Engineer: The target is a MarR family protein from Actinomycetes, with this sequence: MRSGVRMIEGMSTSPARSGQWTFLTNHARVLLRIARDPEVRLRDVASGIGITERAAQIIVSDLEAGGYLTRERVGRRNRYTIDPTVALRHPSEAGHPVGDLLGAFLSRENTPGPGPDGAPDA

The starting minibinder is: PNFYEMVEKQLQRVLKEAMEENYSKEDFLKLLDYYVEKYKKMAGDDKDAKFSIENMQQNIVDDFEALKAQ

Analyst: All structures and binding effects here are computed predictions, not measurements.

Engineer: The first variant is N2T+D33S. Binder N2 sits in a loop with no stable target contact, while D33, on helix 2, forms a salt bridge with target R76. Does the pair cost us anything in binding?

Analyst: Yes, predicted binding falls, so the starting design remains our template, the best so far. The variant has no reliable pose to inspect. Serine cannot supply the charge that paired with target R76, a plausible cause, though the two mutations are not separated.

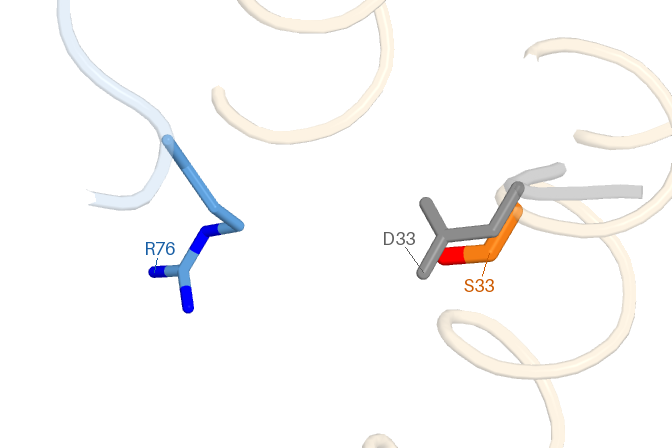
Binder D33S beside target R76, with the old side chain gray, the new one orange and target residues blue. In every panel, a dashed line is a polar contact in that particular model; the discussion ignores those that don't recur across predictions.

Engineer: On binder helix 3, D48 hydrogen-bonds to target S61, and N59 rests against target R43 and hydrogen-bonds to target E53. Is binding worse or better with D48M+N59G?

Analyst: Much worse, by prediction, and the binder cannot be placed with confidence. Both polar side chains are gone and glycine tends to destabilize helices, so either mutation could be responsible.

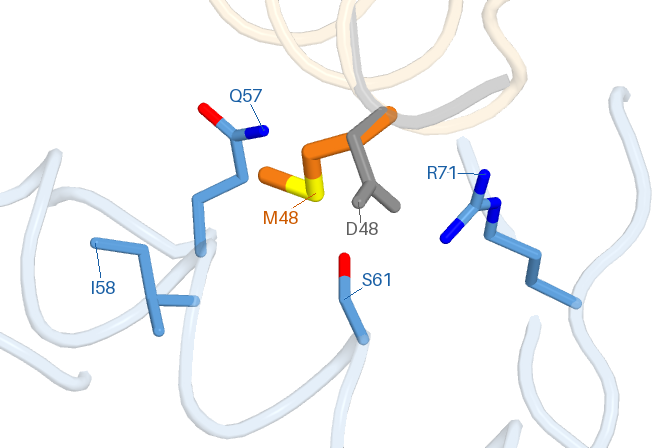
Binder D48M, overlaid on the template's pose, near target Q57, I58, S61 and R71.

Engineer: Also on helix 3, binder N55 touches target L42, while binder Q57 hydrogen-bonds to target R73 and lies against target R76. Does N55D+Q57L leave binding intact?

Analyst: No, it impairs predicted binding, and no dependable pose emerges. Aspartate may be costly beside the hydrophobic target L42, and a leucine side chain cannot keep the hydrogen bond to target R73.

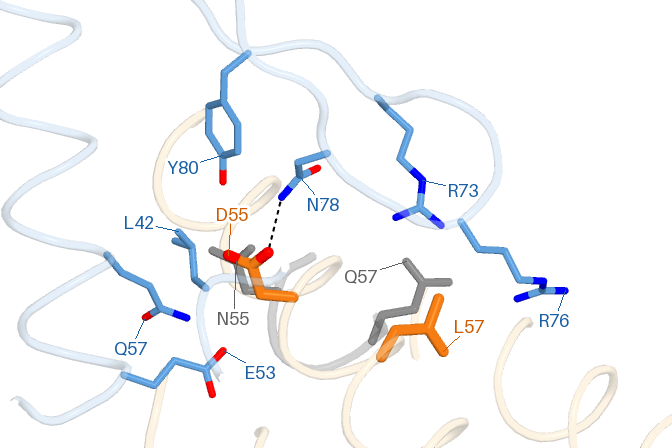
Binder N55D+Q57L with target residues including L42, E53, R73 and R76.

Engineer: Binder Y4, on helix 1, only grazes target R54, and binder E54, on helix 3, leans on target R73. Is there a binding cost to Y4K+E54Y?

Analyst: Yes, a large predicted one, with the binder's placement left uncertain. Adding a lysine and removing a glutamate both make the binder more positive, which probably suits this arginine-rich site poorly.

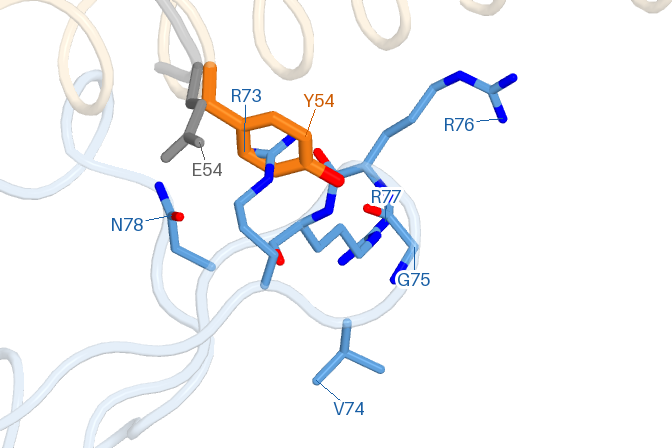
Binder E54Y, overlaid on the template's pose, beside the target stretch from R73 to N78.

Engineer: N2D+N59E puts acids at the binder's free loop position 2 and at 59, the neighbor of target R43 and E53. Is binding worse or better?

Analyst: Worse, as modelled. Binder D2 gains a salt bridge to target R54, and binder E54 gains one to target R71. The new E59 lies against target R43 and hydrogen-bonds to its backbone, but also comes close to the negative target E53. That repulsion may outweigh the gains with an acid of this length.

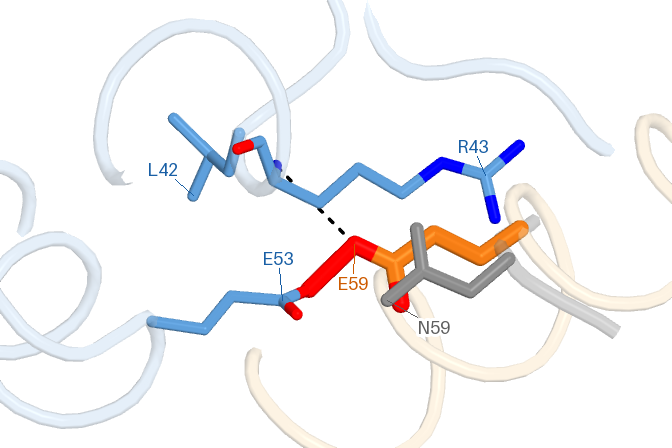
Binder N59E with target L42, R43 and E53.

Engineer: Binder K40, on helix 2, has no lasting target contact, and Q58, on helix 3, sits against target R41 and R77. Does K40L+Q58E leave binding intact?

Analyst: Yes, and it improves predicted binding, so this becomes the template. Binder E58 keeps both arginine contacts and also reaches target N78, hydrogen-bonding to its backbone. Binder L40 just brushes target R73, and binder E54 adds a salt bridge to target R71. An acid among arginines is a likely benefit, although L40 may contribute too.

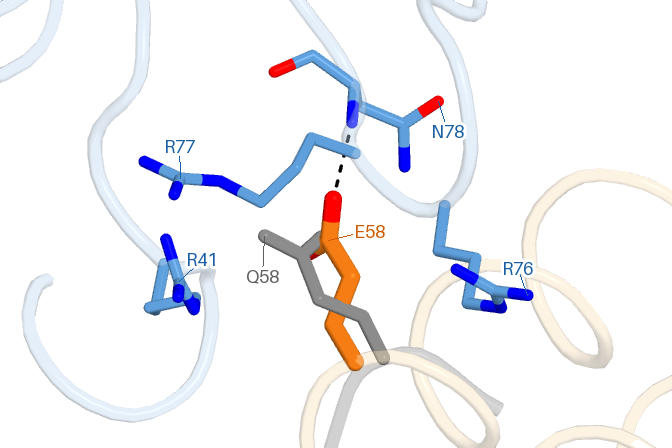
Binder Q58E among target R41, R76, R77 and N78.

Engineer: Binder P1, at the chain's start, and K68, late in helix 3, make no consistent contact with the target. Does P1Q+K68A cost us anything?

Analyst: No, predicted binding holds about level, and the template stays. Neither new residue engages the target. Binder D48 trades its hydrogen bond to target S61 for one to target Q57 and a salt bridge to target R54, apparently an even exchange.

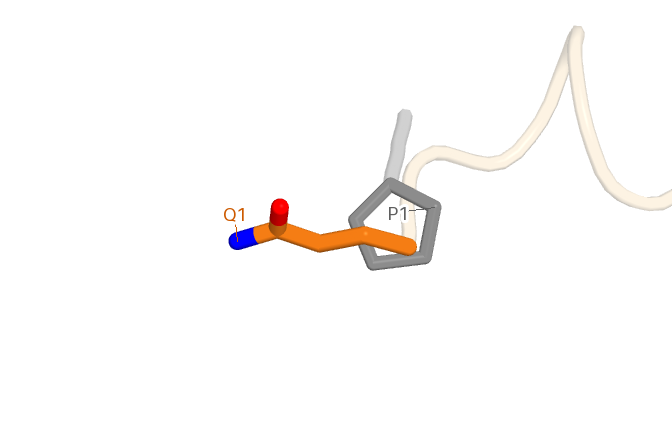
Binder P1Q, with no target residue near enough to draw.

Engineer: Binder Q57 contacts target R73 and R76, and D62, further along helix 3, forms a salt bridge with target R41. Is binding worse or better with Q57D+D62T?

Analyst: Worse in the prediction. Binder D57 forms salt bridges with target R73 and R76, but binder E54 loses its own to R73. Binder T62 still touches target R41, with a hydrogen bond replacing the charge pair. The new acid may simply compete for an arginine already in use, while threonine gives up a useful charge.

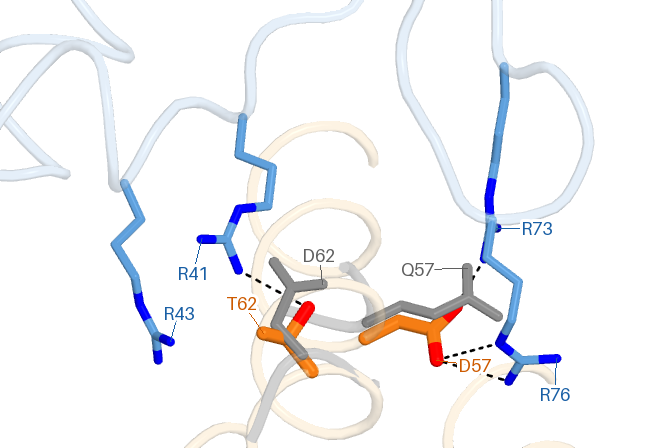
Binder Q57D+D62T with target R41, R43, R73 and R76.

Engineer: Binder F51, on helix 3, nestles against target L42, Q57, V60 and R71, and binder N59 meets target R43 and E53. Does F51G+N59D leave binding intact?

Analyst: Yes, predicted binding is essentially untouched, and we keep the template. Binder G51 makes a backbone hydrogen bond to target R71, and D59 forms a salt bridge with target R43 despite nearby target E53. Binder N55 gains hydrogen bonds to target Q57 and R71, while binder D48 and S52 lose theirs to that glutamine. Either the ring is dispensable or the new polar contacts make up for it.

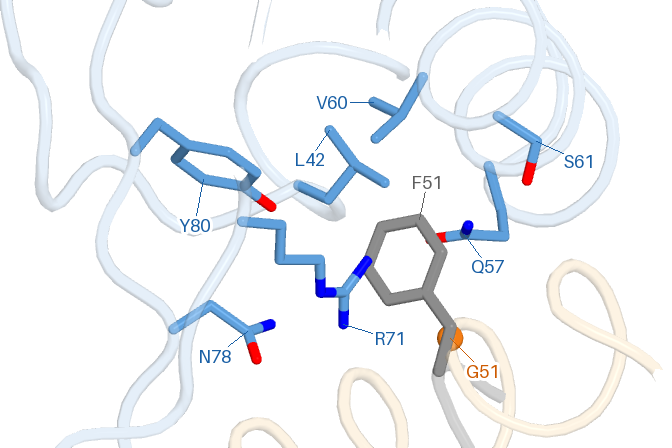
Binder F51G with target residues including L42, Q57, V60 and R71.

Engineer: Binder E54 pairs with target R71 and R73, while binder E58 touches target R41 and R77 and bonds to the backbone of target N78. Do we lose binding with E54D+E58M?

Analyst: Yes, computed binding drops. The shorter binder D54 keeps only the bridge to target R73, and binder D48 takes up target R71. Binder M58 lies along target R41, R76 and R77 without the backbone hydrogen bond. Glutamate's reach at 54, its carboxylate at 58, or both may matter.

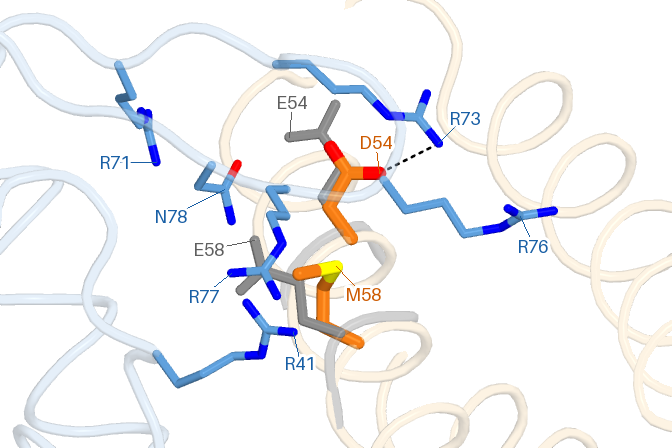
Binder E54D+E58M with target R41, R71, R73, R76, R77 and N78.

Engineer: Binder L29, on helix 2, rests on target R76, and F51 covers the patch around target V60 and R71. Is binding worse or better with L29A+F51R?

Analyst: Far worse, by prediction, with no trustworthy pose. Arginine would bring positive charge into a partly hydrophobic patch beside target R71, and alanine may leave target R76 less well supported.

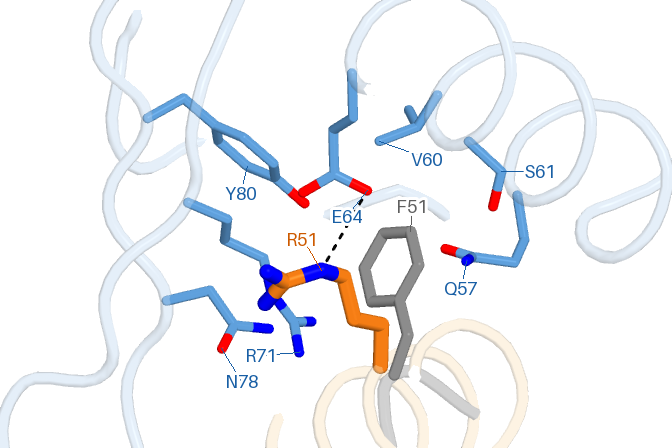
Binder F51R with target residues including Q57, V60, E64 and R71.

Engineer: Binder Q57 hydrogen-bonds to target R73, and binder E58 to the backbone of target N78. Does binding survive Q57F+E58L intact?

Analyst: No, it is predicted to suffer badly. Binder F57 finds no stable partner. Binder L58 touches target R41, R76 and R77, with a backbone hydrogen bond to R41, but leaves target N78. Target R71 swaps its salt bridge from binder E54 to D48, and binder F51 adds contact with target N78 and Y80. The extra packing seems a poor substitute for the original polar bonds.

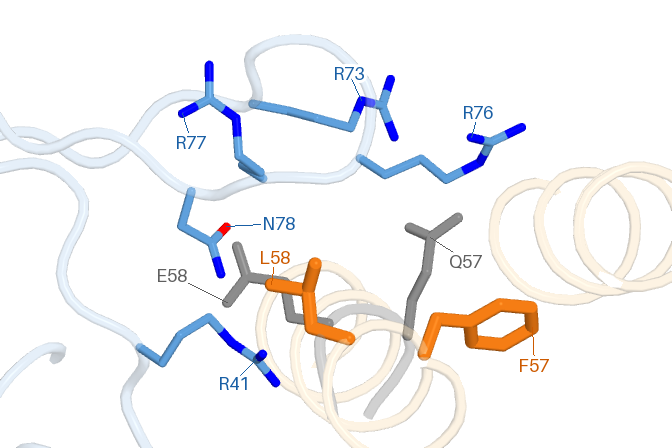
Binder Q57F+E58L with target R41, R73, R76, R77 and N78.

Engineer: Binder F51 sits on the patch around target V60, and D63, on helix 3, forms a salt bridge with target R43. Does F51Y+D63Q cost us anything?

Analyst: Yes, a great deal of predicted binding. Binder Y51 keeps the ring's contacts, adds target N78 and Y80, and hydrogen-bonds to Y80, whereas binder Q63 hardly reaches target R43. The lost salt bridge is the more obvious suspect, but the added hydroxyl could carry a penalty too.

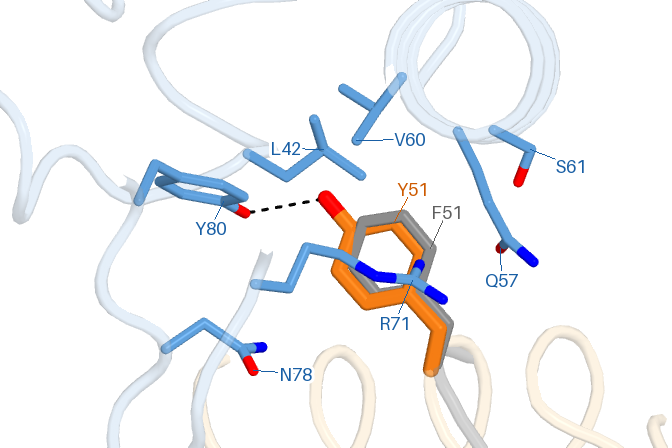
Binder F51Y with target residues including V60, R71, N78 and Y80.

Engineer: F51K+E58D replaces the binder's ring beside target V60 and R71 and shortens the acid that reaches target N78. Is binding worse or better?

Analyst: Much worse, as computed, and the pose is too uncertain to read. Like arginine, lysine at binder position 51 would put a positive charge near target R71. Aspartate may also fall short of the target backbone.

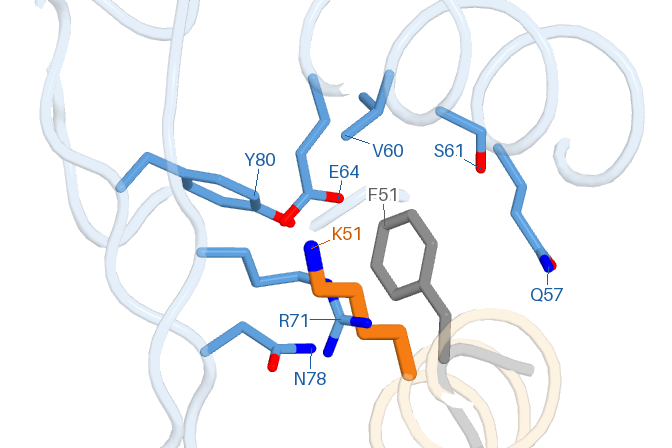
Binder F51K, overlaid on the template's pose, near target Q57, V60, E64 and R71.

Engineer: Next to binder F51 on that patch, binder S52 hydrogen-bonds to target Q57. Does F51W+S52F leave binding intact?

Analyst: No, modelled binding falls sharply. Binder W51 touches target R71 and hydrogen-bonds to target N78, but leaves target L42, Q57 and V60. Binder F52 lies on target R54 and Q57 without serine's hydrogen bond. Binder E58 gains a salt bridge to target R77 yet loses its backbone partner, and binder N55 leaves target L42. The added bulk probably shifts how the helix sits.

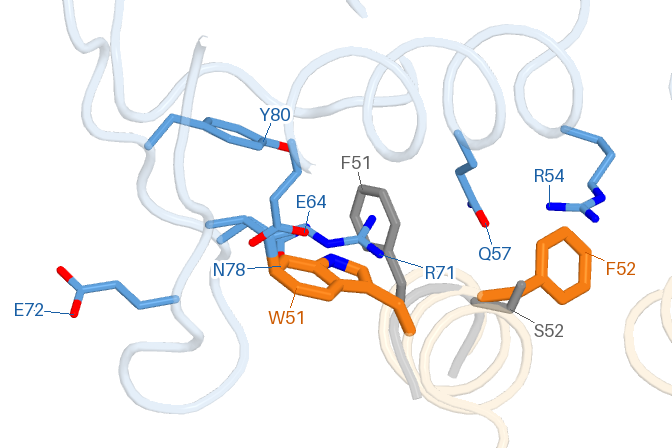
Binder F51W+S52F with target residues including R54, Q57, R71 and N78.

Engineer: Binder Y23 is a loop residue with no regular target contact, and F51 touches target L42, Q57, V60 and R71. Is there a cost to Y23K+F51L?

Analyst: No, it gains predicted binding and becomes the template. Binder L51 keeps target Q57, V60 and R71, while K23 stays unengaged. Binder K47 gains a backbone hydrogen bond to target R71, and binder E54 exchanges its salt bridge to target R73 for a hydrogen bond to target N78. Binder D48 loses a backbone bond to target Q57, and binder N55 leaves target L42. A smaller hydrophobic side chain may let the helix settle better, though F51L is not tested alone.

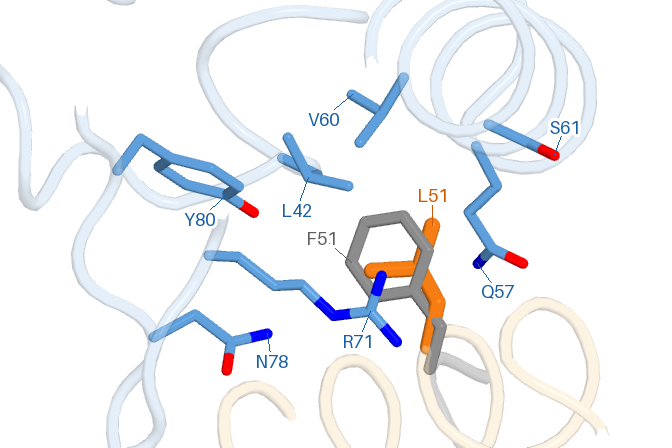
Binder F51L with target residues including L42, Q57, V60 and R71.

Engineer: Binder E54 now contacts target R71, R73 and N78, and binder D63 still pairs with target R43. Is binding worse or better with E54I+D63Y?

Analyst: Far worse in the prediction. Binder I54 rests on target R73, R77 and N78 without polar bonds, and Y63 only skims target R43. Binder Q57 also loses its hydrogen bond to target R73, and binder N59 its packing against target R43. Removing acids that paired with arginines is the likely cause.

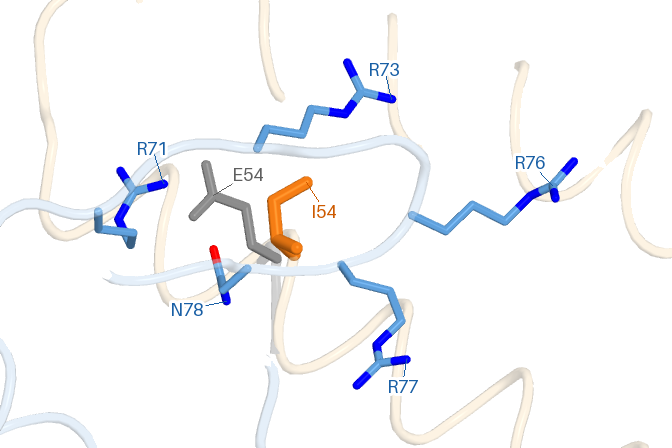
Binder E54I with target R71, R73, R76, R77 and N78.

Engineer: Neither binder N2 nor Q10, on helix 1, holds a contact with the target. Does N2S+Q10K leave binding intact?

Analyst: Yes, predicted binding is about the same, and the template stays. Neither replacement engages the target, so the added positive charge is probably too remote to matter.

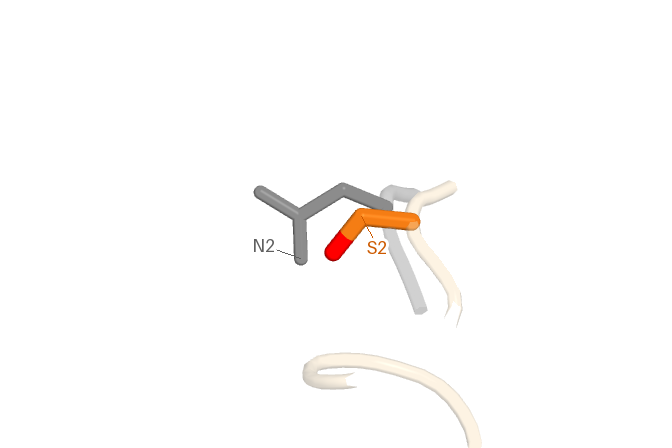
Binder N2S, with no target residue within drawing range.

Engineer: Binder E21, on helix 1, and E65, on helix 3, also lack stable target partners. Does E21K+E65D cost us anything?

Analyst: No, computed binding holds, and the template is again unchanged. Both new residues stay free of the target. Binder E58 picks up a salt bridge to target R41, with no evident benefit.

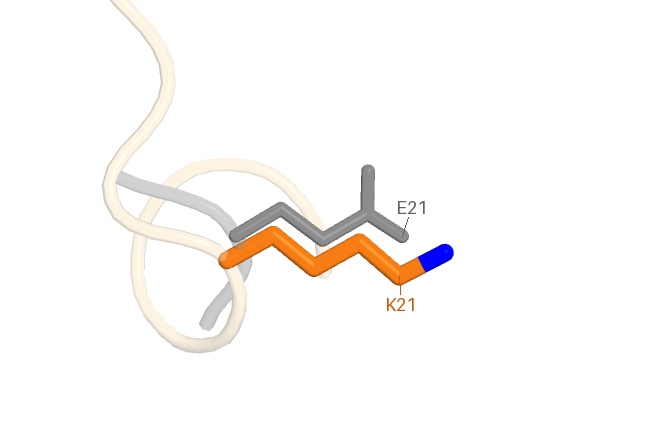
Binder E21K, with no target residue close enough to show.

Engineer: Which design comes out best overall?

Analyst: The one carrying Y23K+K40L+F51L+Q58E. It is predicted to bind far better than the start, and its interface is modelled with confidence. Its sequence is: PNFYEMVEKQLQRVLKEAMEENKSKEDFLKLLDYYVEKYLKMAGDDKDAKLSIENMQENIVDDFEALKAQ

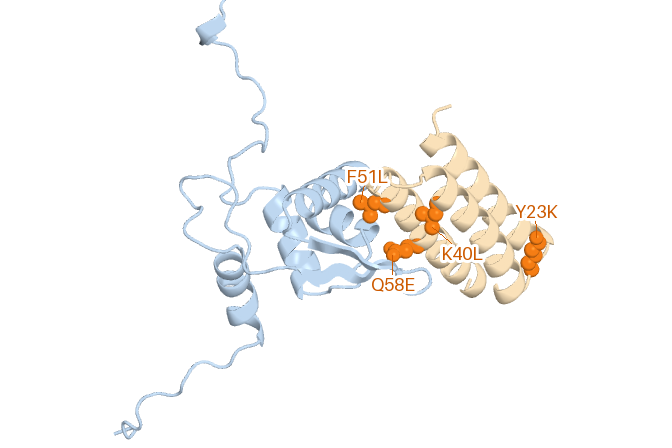
The whole final complex, with the target pale blue, the binder pale orange and side chains that differ from the start as orange spheres.

Engineer: What does this target want from a binder?

Analyst: The predictions favor an acidic, polar face on helix 3, matched to the target's arginines. Binder E54, D62 and D63 pair with target R71, R41 and R43 respectively, and binder E58 lies against target R77 while bonding to the backbone of target N78. Glutamate is favored at both 54 and 58. Hydrogen bonds fill in around them, from binder D48 to target S61, binder Q57 to target R73, and binder N55 and N59 to target E53. From helix 2, binder L29 and D33 hold target R76.

At binder position 51, they favor a modest hydrophobic side chain such as leucine against target V60, although glycine is tolerated alongside N59D. They argue against positive charges or larger rings there, against hydrophobic replacements at 54, 57 and 58, and against removing the acids at 33, 62 and 63. Positions away from the interface appear more forgiving. Because every variant pairs two mutations, each single-position preference remains an inference.